Student: The target is an XRE family transcriptional regulator from Bacillales: MRKIRNNLKSLLESKGWEQKKLSEVTGIREATISDMCRNINKMYSRQVLEKIADALEIDDINKIIEIENG

The starting nanobody, numbered sequentially along its chain, is: QVQLQESGGGLVQAGGSLRLSCAASGRTFSYYAMGWFRKAPGKEREFVAAITRSGGRTYYADSVKGRFAFSRDNAKNTVYLQMNSLKPEDTAVYYCVAALLLFGIKSGRLEDAYWGQGTQVTVSS

Backbone model:
Amino acid sequence: MRKIRNNLKSLLESKGWEQKKLSEVTGIREATISDMCRNINKMYSRQVLEKIADALEIDDINKIIEIENG
Amino acid sequence: QVQLQESGGGLVQAGGSLRLSCAASGRTFSYYAMGWFRKAPGKEREFVAAITRSGGRTYYADSVKGRFAFSRDNAKNTVYLQMNSLKPEDTAVYYCVAALLLFGIKSGRLEDAYWGQGTQVTVSS
């Protein structure tokens, strides 16, 4: 079965952003961002993904979340 | 947190050009997406243009596409709106706006946005 994971931790590292900066820009709680960076969320709200894409200027959803082939 | 001051407005004949500037105070200017809105007498305020925090993408109202160009210089804390081929219907007060999310500008959801005081653009026929 295919699994979904997110790349938020790598994205923040590549841009030199701390989790707190993303929280400040997006209004997303730091705890939610921390959980995403650890890939422990069972669900991703559309709004959270849209805010992250806006803040990090990402046009390709596959840069944020992707299907992991094991 | 950010204060915005527009300049560059004035009176110009149809077909002419103007360049608006919006200077921002504060070190966090690069955190903000920027936009321009305009308000003409008897009309609702309308979206003109938006630019991402990095300057990598710009967006325009259909009425100004191909005539207006939006740019930013984060080192100078300034954005510019180059307005070419001006028409009488472009006459309005032009407002610079700063928002943390580009979506707020493009959707008109500007509750947490910072606004300049506006600069008058008048295009005579």

Tutor: Every structure and outcome here is computed rather than measured.

Student: Does Ser54Met/Phe103Tyr favour or disfavour binding?

Tutor: It is predicted to disfavour it. Binder Ser54, in CDR2, hydrogen-bonds to target Glu57 through backbone and side chain, while Phe103, in CDR3, makes a backbone bond to target Asp54. The variant cannot be placed reliably. Losing serine's hydroxyl may contribute.

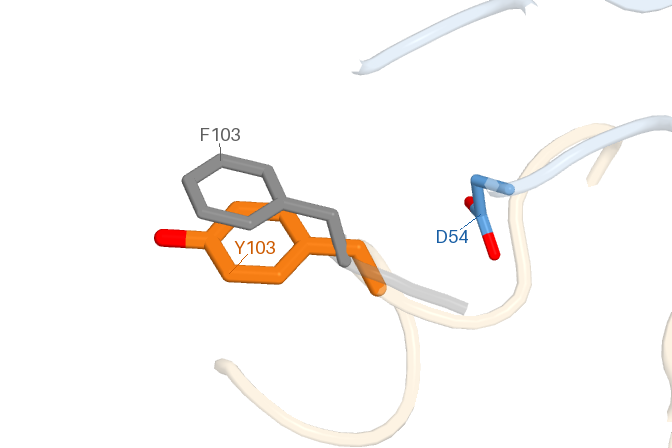
Phe103Tyr near target Asp54, with old side chains gray, new ones orange and target residues blue. In every panel, a dashed line is a polar contact in that particular model; the description keeps to bonds found in a majority of the models.

Student: What consequence does Arg57Val/Leu100Arg/Phe103His have?

Tutor: Predicted binding becomes weaker, with no dependable complex. Valine cannot keep binder Arg57's salt bridge to target Asp59, and arginine puts a charge where Leu100 grazes target Glu24 and Val25. Any of the three edits could be responsible.

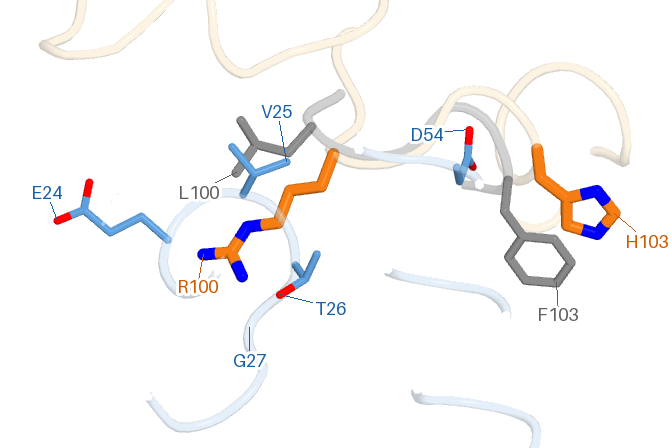
Leu100Arg/Phe103His with target Glu24, Val25, Thr26 and Asp54.

Student: Does Ser54Asn/Arg57Lys make this a weaker binder?

Tutor: Yes, weaker in the model, and its placement is uncertain. Both edits keep their general chemistry, so the bonds to target Glu57 and Asp59 may depend on exact reach and geometry.

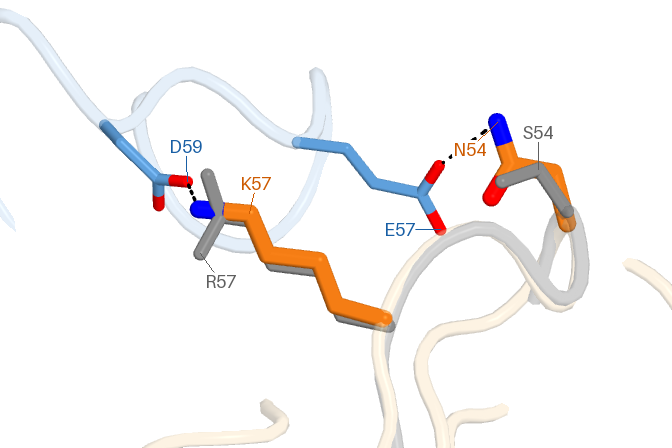
Ser54Asn/Arg57Lys with target Glu57 and Asp59.

Student: Is binding impaired by Tyr31Trp/Leu102Ala?

Tutor: Yes, by prediction. Binder Tyr31, in CDR1, rests against target Lys21, and Leu102's backbone bonds to target Asp54. Without a trustworthy structure for the variant, the two edits' effects remain unclear.

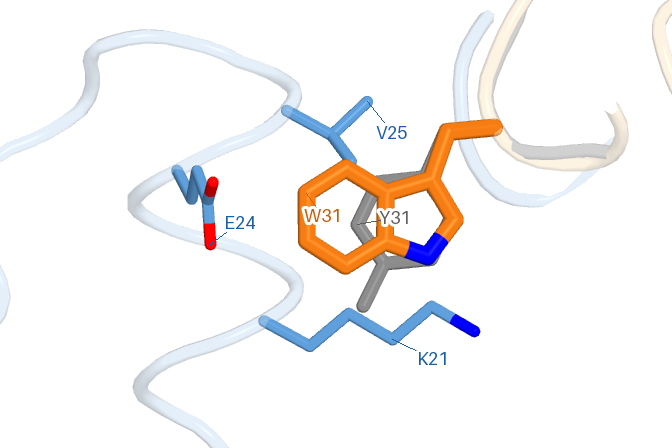
Tyr31Trp overlaid on the earlier pose, with target Lys21, Glu24 and Val25.

Student: Evaluate Ala33Val/Lys106Arg: better, worse or equivalent?

Tutor: A worse predicted binder, with no settled orientation. Neither original binder residue touches the target consistently, so contacts don't explain this.

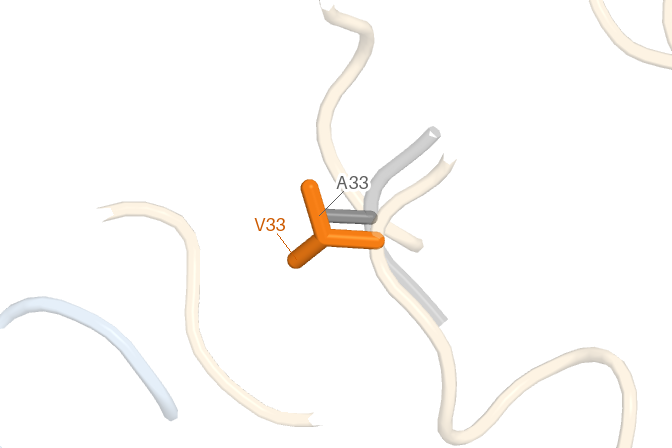
Ala33Val, with no target residue close enough to draw.

Student: If I introduce Arg53Tyr/Leu102Arg/Phe103Lys, does binding go down?

Tutor: Yes, predicted binding drops, and docking becomes unreliable. Binder Arg53 lies against target Ala55, hydrogen-bonds to its backbone and forms a salt bridge with target Glu57. Tyrosine forfeits that charge, while the two CDR3 residues bonding to target Asp54 also change.

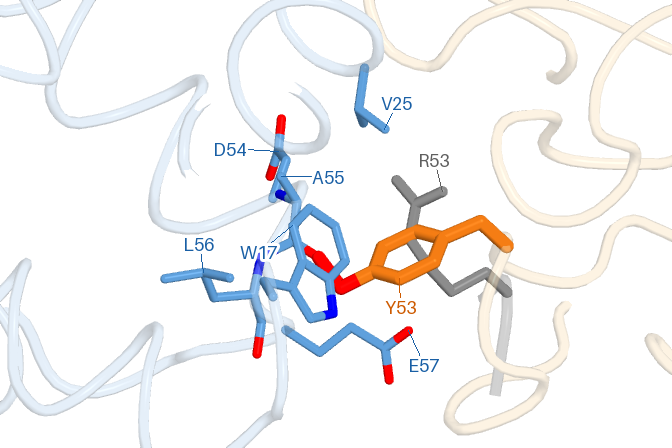
Arg53Tyr with target Trp17, Ala55 and Glu57.

Student: Does Tyr31Trp/Gly56Ala/Lys106Arg favour binding?

Tutor: It does in the prediction, and becomes the current lead. Binder Trp31 extends from target Lys21 across Glu24 and Val25, and Leu100 now settles against that valine. Ala56 brushes target Glu57, while Arg106 makes no lasting contact. The broader ring plausibly covers more of the helix, though it isn't tested alone. Its earlier setback may therefore owe more to Leu102Ala.

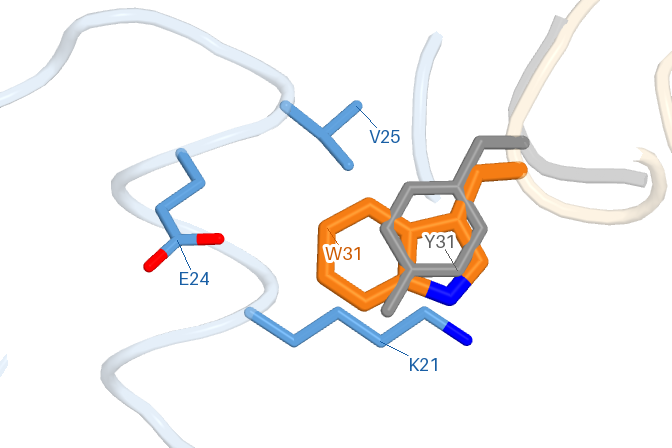
Tyr31Trp with target Lys21, Glu24 and Val25.

Student: What does Thr52Phe/Arg57Tyr do to binding?

Tutor: It weakens it in the model. Binder Phe52 lies against target Asp54 and Glu57 but loses threonine's hydrogen bond to Glu57. Tyr57 only skims target Glu57 and Asp59, and the salt bridge is gone. The added packing apparently cannot repay the lost polar contacts.

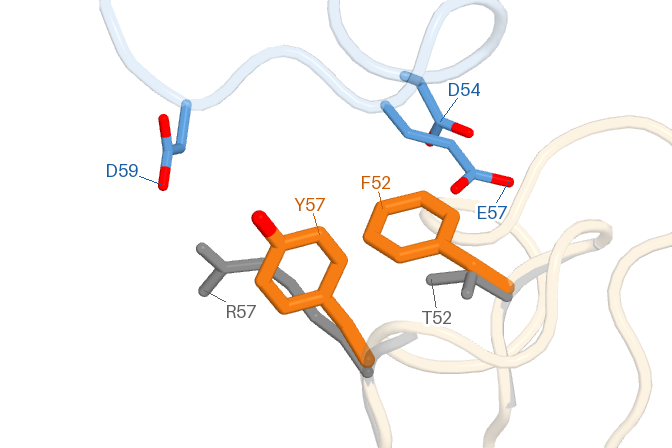
Thr52Phe/Arg57Tyr with target Asp54, Glu57 and Asp59.

Student: Would Leu100Phe/Leu101Val make a weaker binder?

Tutor: Yes, far weaker by prediction, with no credible pose. In the current lead, Leu100 meets target Val25, and Leu101 nestles against target Thr26, Asp54 and Ala55. Both replacements are hydrophobic, suggesting that shape matters here too.

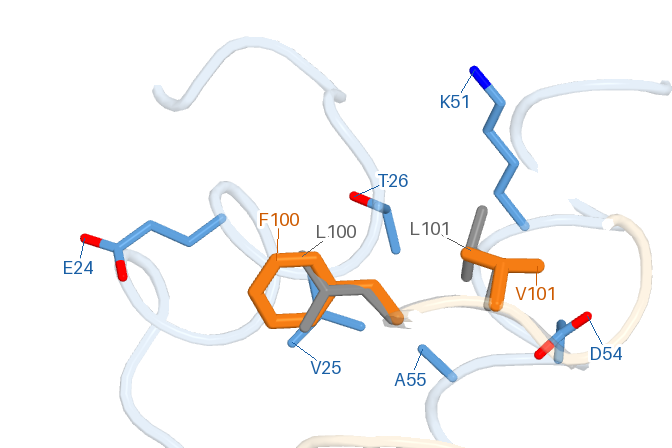
Leu100Phe/Leu101Val overlaid on the earlier pose, with target Val25, Thr26, Asp54 and Ala55.

Student: Is binding impaired by Thr52Ser/Phe103Arg?

Tutor: Yes, severely in the model, and the arrangement is uncertain. Serine lacks the methyl that may help binder Thr52 sit against target Glu57. Arginine adds a long, charged side chain at a position that bonds to target Asp54 through its backbone.

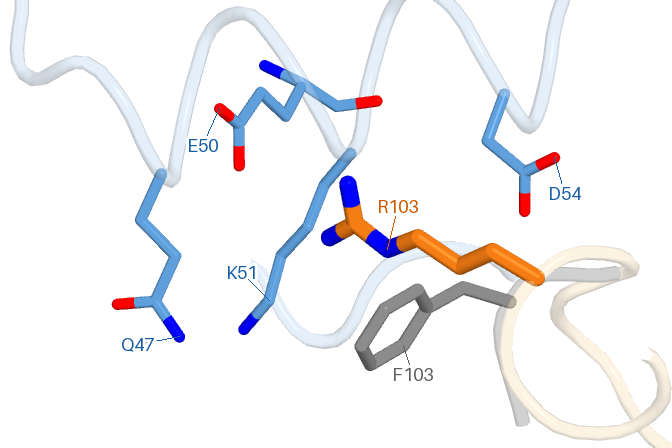
Phe103Arg with target Glu50, Lys51 and Asp54.

Student: How does Thr52Tyr/Phe103Gly compare?

Tutor: It is a better predicted binder and becomes the current lead. Binder Tyr52 gives up the hydrogen bond to target Glu57 but still leans on it. Gly103 keeps the backbone bond to target Asp54, which evidently needs no side chain, and Arg57 gains packing against target Asp59. The credit cannot be divided between the edits.

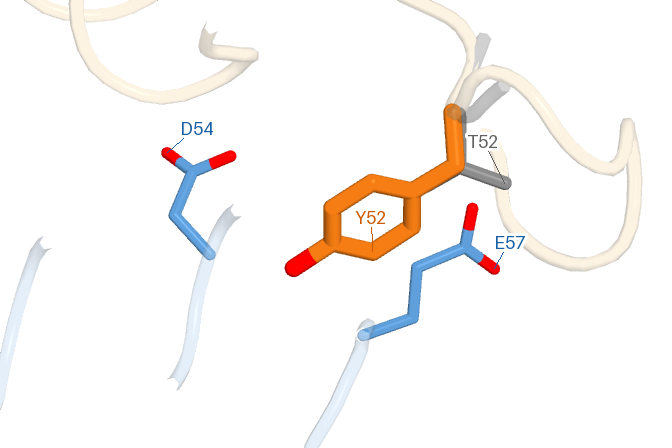
Thr52Tyr with target Asp54 and Glu57.

Student: With Arg57Tyr/Arg109Asp, does binding go down?

Tutor: Yes, the computed binding drops. Binder Tyr57 again trades the salt bridge to target Asp59 for glancing contact, although Tyr52 gains packing against target Asp54. Position 109 has no steady contact either way. Two setbacks sharing Arg57Tyr suggest that the charge pair matters.

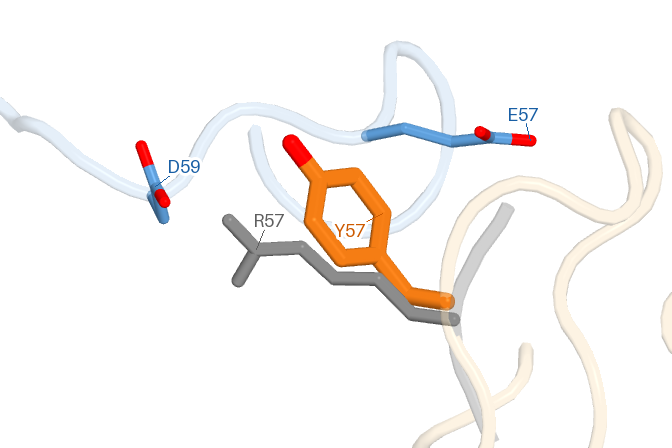
Arg57Tyr with target Glu57 and Asp59.

Student: Does Trp31Tyr/Tyr52Thr favour or disfavour binding?

Tutor: The prediction strongly disfavours it. Binder Tyr31 keeps target Lys21 and Val25 but loses Glu24. Thr52 regains its hydrogen bond to target Glu57, while Arg53 loses a backbone bond to that residue. This double reversal supports the larger rings, without showing which matters more.

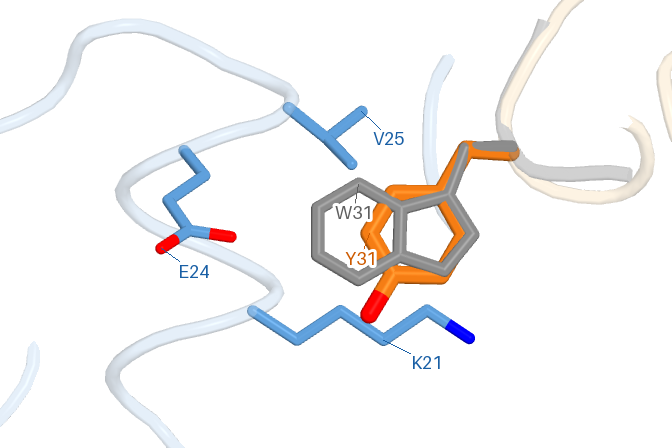
Trp31Tyr with target Lys21, Glu24 and Val25.

Student: What follows from Trp31Phe/Tyr52Arg/Leu101Ile?

Tutor: Predicted binding becomes much weaker, and no convincing complex emerges. The edits shrink one binder ring, replace another and shift the branching of Leu101, which contacts target Thr26, Lys51, Asp54 and Ala55. Three packing sites change together, so the cause is unresolved.

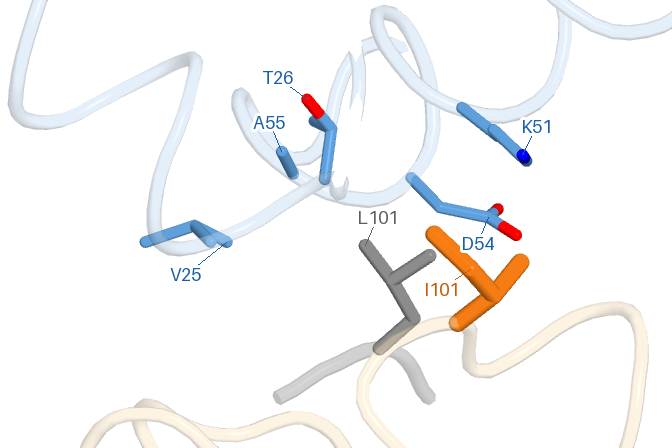
Leu101Ile with target Thr26, Lys51, Asp54 and Ala55.

Student: Is Arg53Asp/Leu102Glu a weaker binder?

Tutor: Yes, far weaker as modelled, with no reliable placement. Binder Arg53 rests on target Trp17 and bonds to target Ala55 and Glu57, while Leu102 bonds to target Asp54. Two new acids near target Asp54 and Glu57 probably bring repulsion.

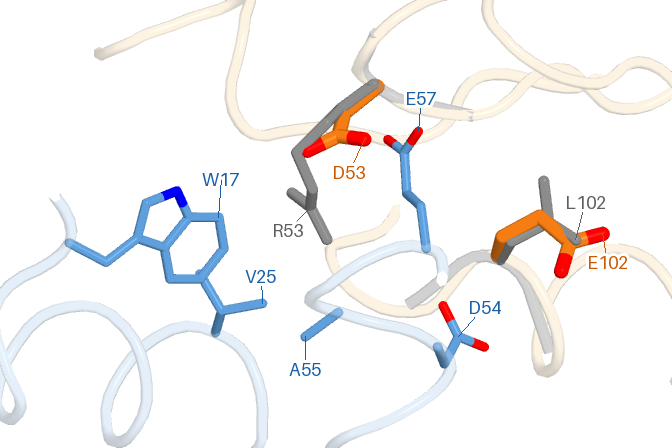
Arg53Asp/Leu102Glu overlaid on the earlier pose, with target Trp17, Asp54, Ala55 and Glu57.

Student: Does Gly104Val/Ser107Tyr impair binding?

Tutor: No, predicted binding is enhanced, and this becomes the current lead. Neither CDR3 position touches the target steadily before or after, and binder Arg57 loses its packing on target Asp59 while keeping the salt bridge. Contacts don't explain the gain; an effect on loop shape is only a possibility.

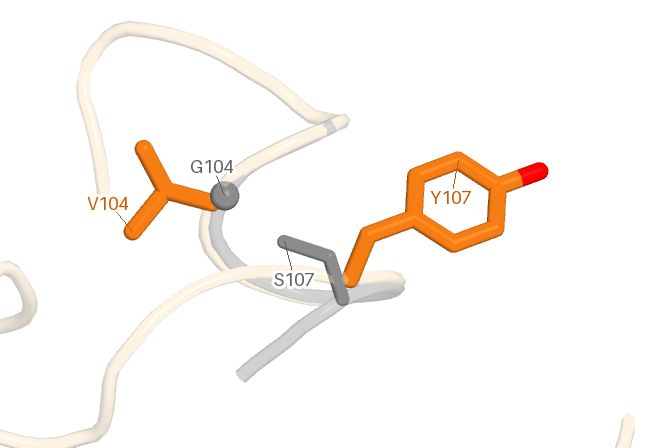
Gly104Val/Ser107Tyr, with no target residue close enough to draw.

Student: Is Ala56Val/Leu100Phe/Leu101Arg better, worse or equivalent?

Tutor: Much worse in the prediction, with the pose in doubt. Valine adds bulk where binder Ala56 brushes target Glu57, and both leucines on the target helices are replaced. Arg101 may fit poorly in leucine's space, even with target Asp54 nearby.

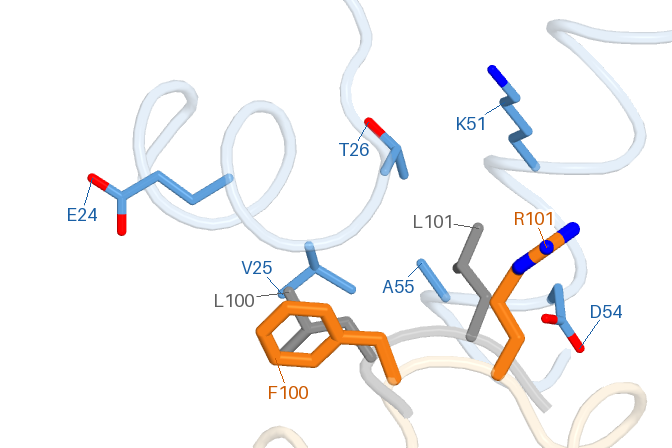
Leu100Phe/Leu101Arg with target Val25, Thr26, Lys51, Asp54 and Ala55.

Student: If I introduce Tyr52Lys/Arg57Ile/Leu100Gln, does binding fall?

Tutor: Yes, it is expected to fall sharply, and the model finds no firm fit. The binder loses its ring against target Asp54 and Glu57, its charge facing target Asp59 and its nonpolar partner for target Val25. Each loss could contribute.

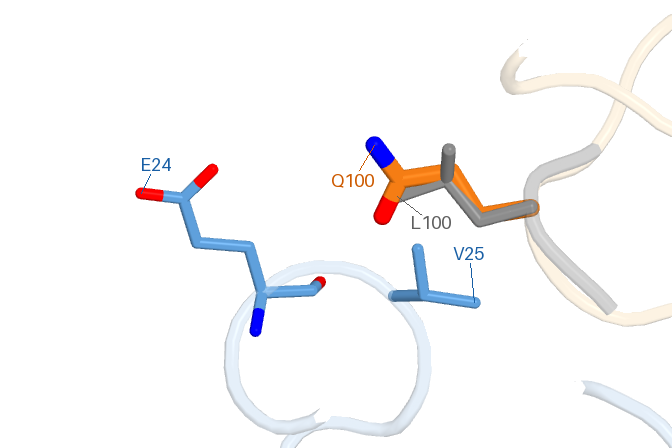
Leu100Gln overlaid on the earlier pose, with target Glu24 and Val25.

Student: Does Leu101Tyr/Gly103Val favour binding?

Tutor: It heavily disfavours predicted binding, leaving no dependable structure. Tyrosine may crowd the space binder Leu101 fills between the target helices, and valine may constrain the backbone with which Gly103 bonds to target Asp54.

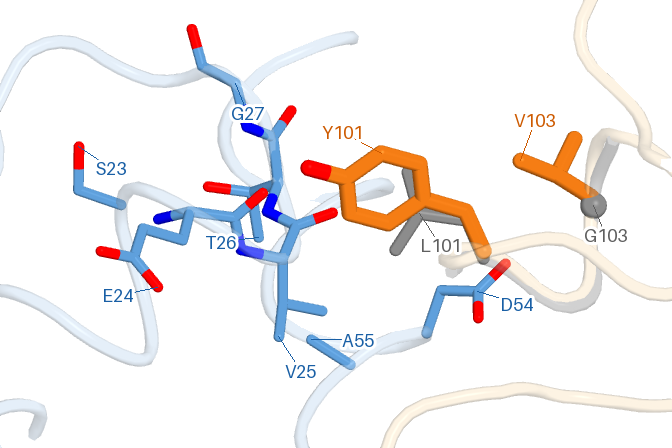
Leu101Tyr/Gly103Val overlaid on the earlier pose, with target Thr26, Asp54 and Ala55.

Student: Which design is best overall?

Tutor: The one carrying Tyr31Trp/Thr52Tyr/Gly56Ala/Phe103Gly/Gly104Val/Lys106Arg/Ser107Tyr. It is predicted to bind far better than the start, with moderate confidence in its interface: QVQLQESGGGLVQAGGSLRLSCAASGRTFSWYAMGWFRKAPGKEREFVAAIYRSGARTYYADSVKGRFAFSRDNAKNTVYLQMNSLKPEDTAVYYCVAALLLGVIRYGRLEDAYWGQGTQVTVSS

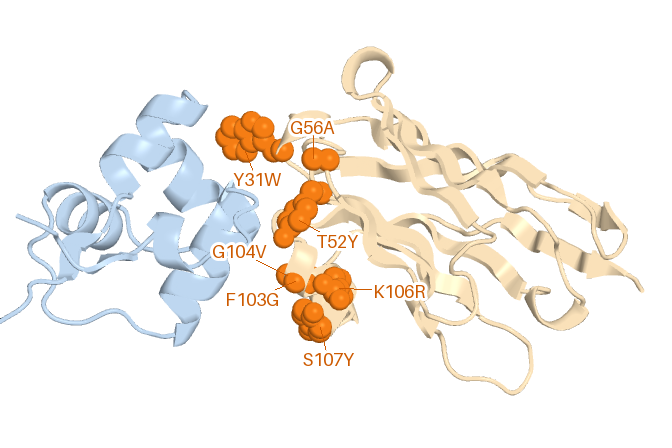
The whole final complex, target pale blue and binder pale orange, with side chains that differ from the start as orange spheres.

Student: What does this target want from a binder?

Tutor: On the helices, the predictions favour broad, well-fitted packing: binder Trp31 over target Lys21, Glu24 and Val25, Leu100 on target Val25, and Leu101 among target Thr26, Lys51, Asp54 and Ala55. Binder Leu102 and Gly103 supply backbone bonds to target Asp54.

Around the acidic loop, they favour the aromatic Tyr52 against target Asp54 and Glu57, Ser54's small hydroxyl bonding to target Glu57, and positive Arg57 paired with target Asp59. Binder Arg53 reaches target Trp17 and the backbone of target Ala55.

They discourage adding acids near this patch, replacing Ser54 or either contacting arginine, and reshaping the leucines, even conservatively. Since edits always come in groups, each single-position preference remains an inference.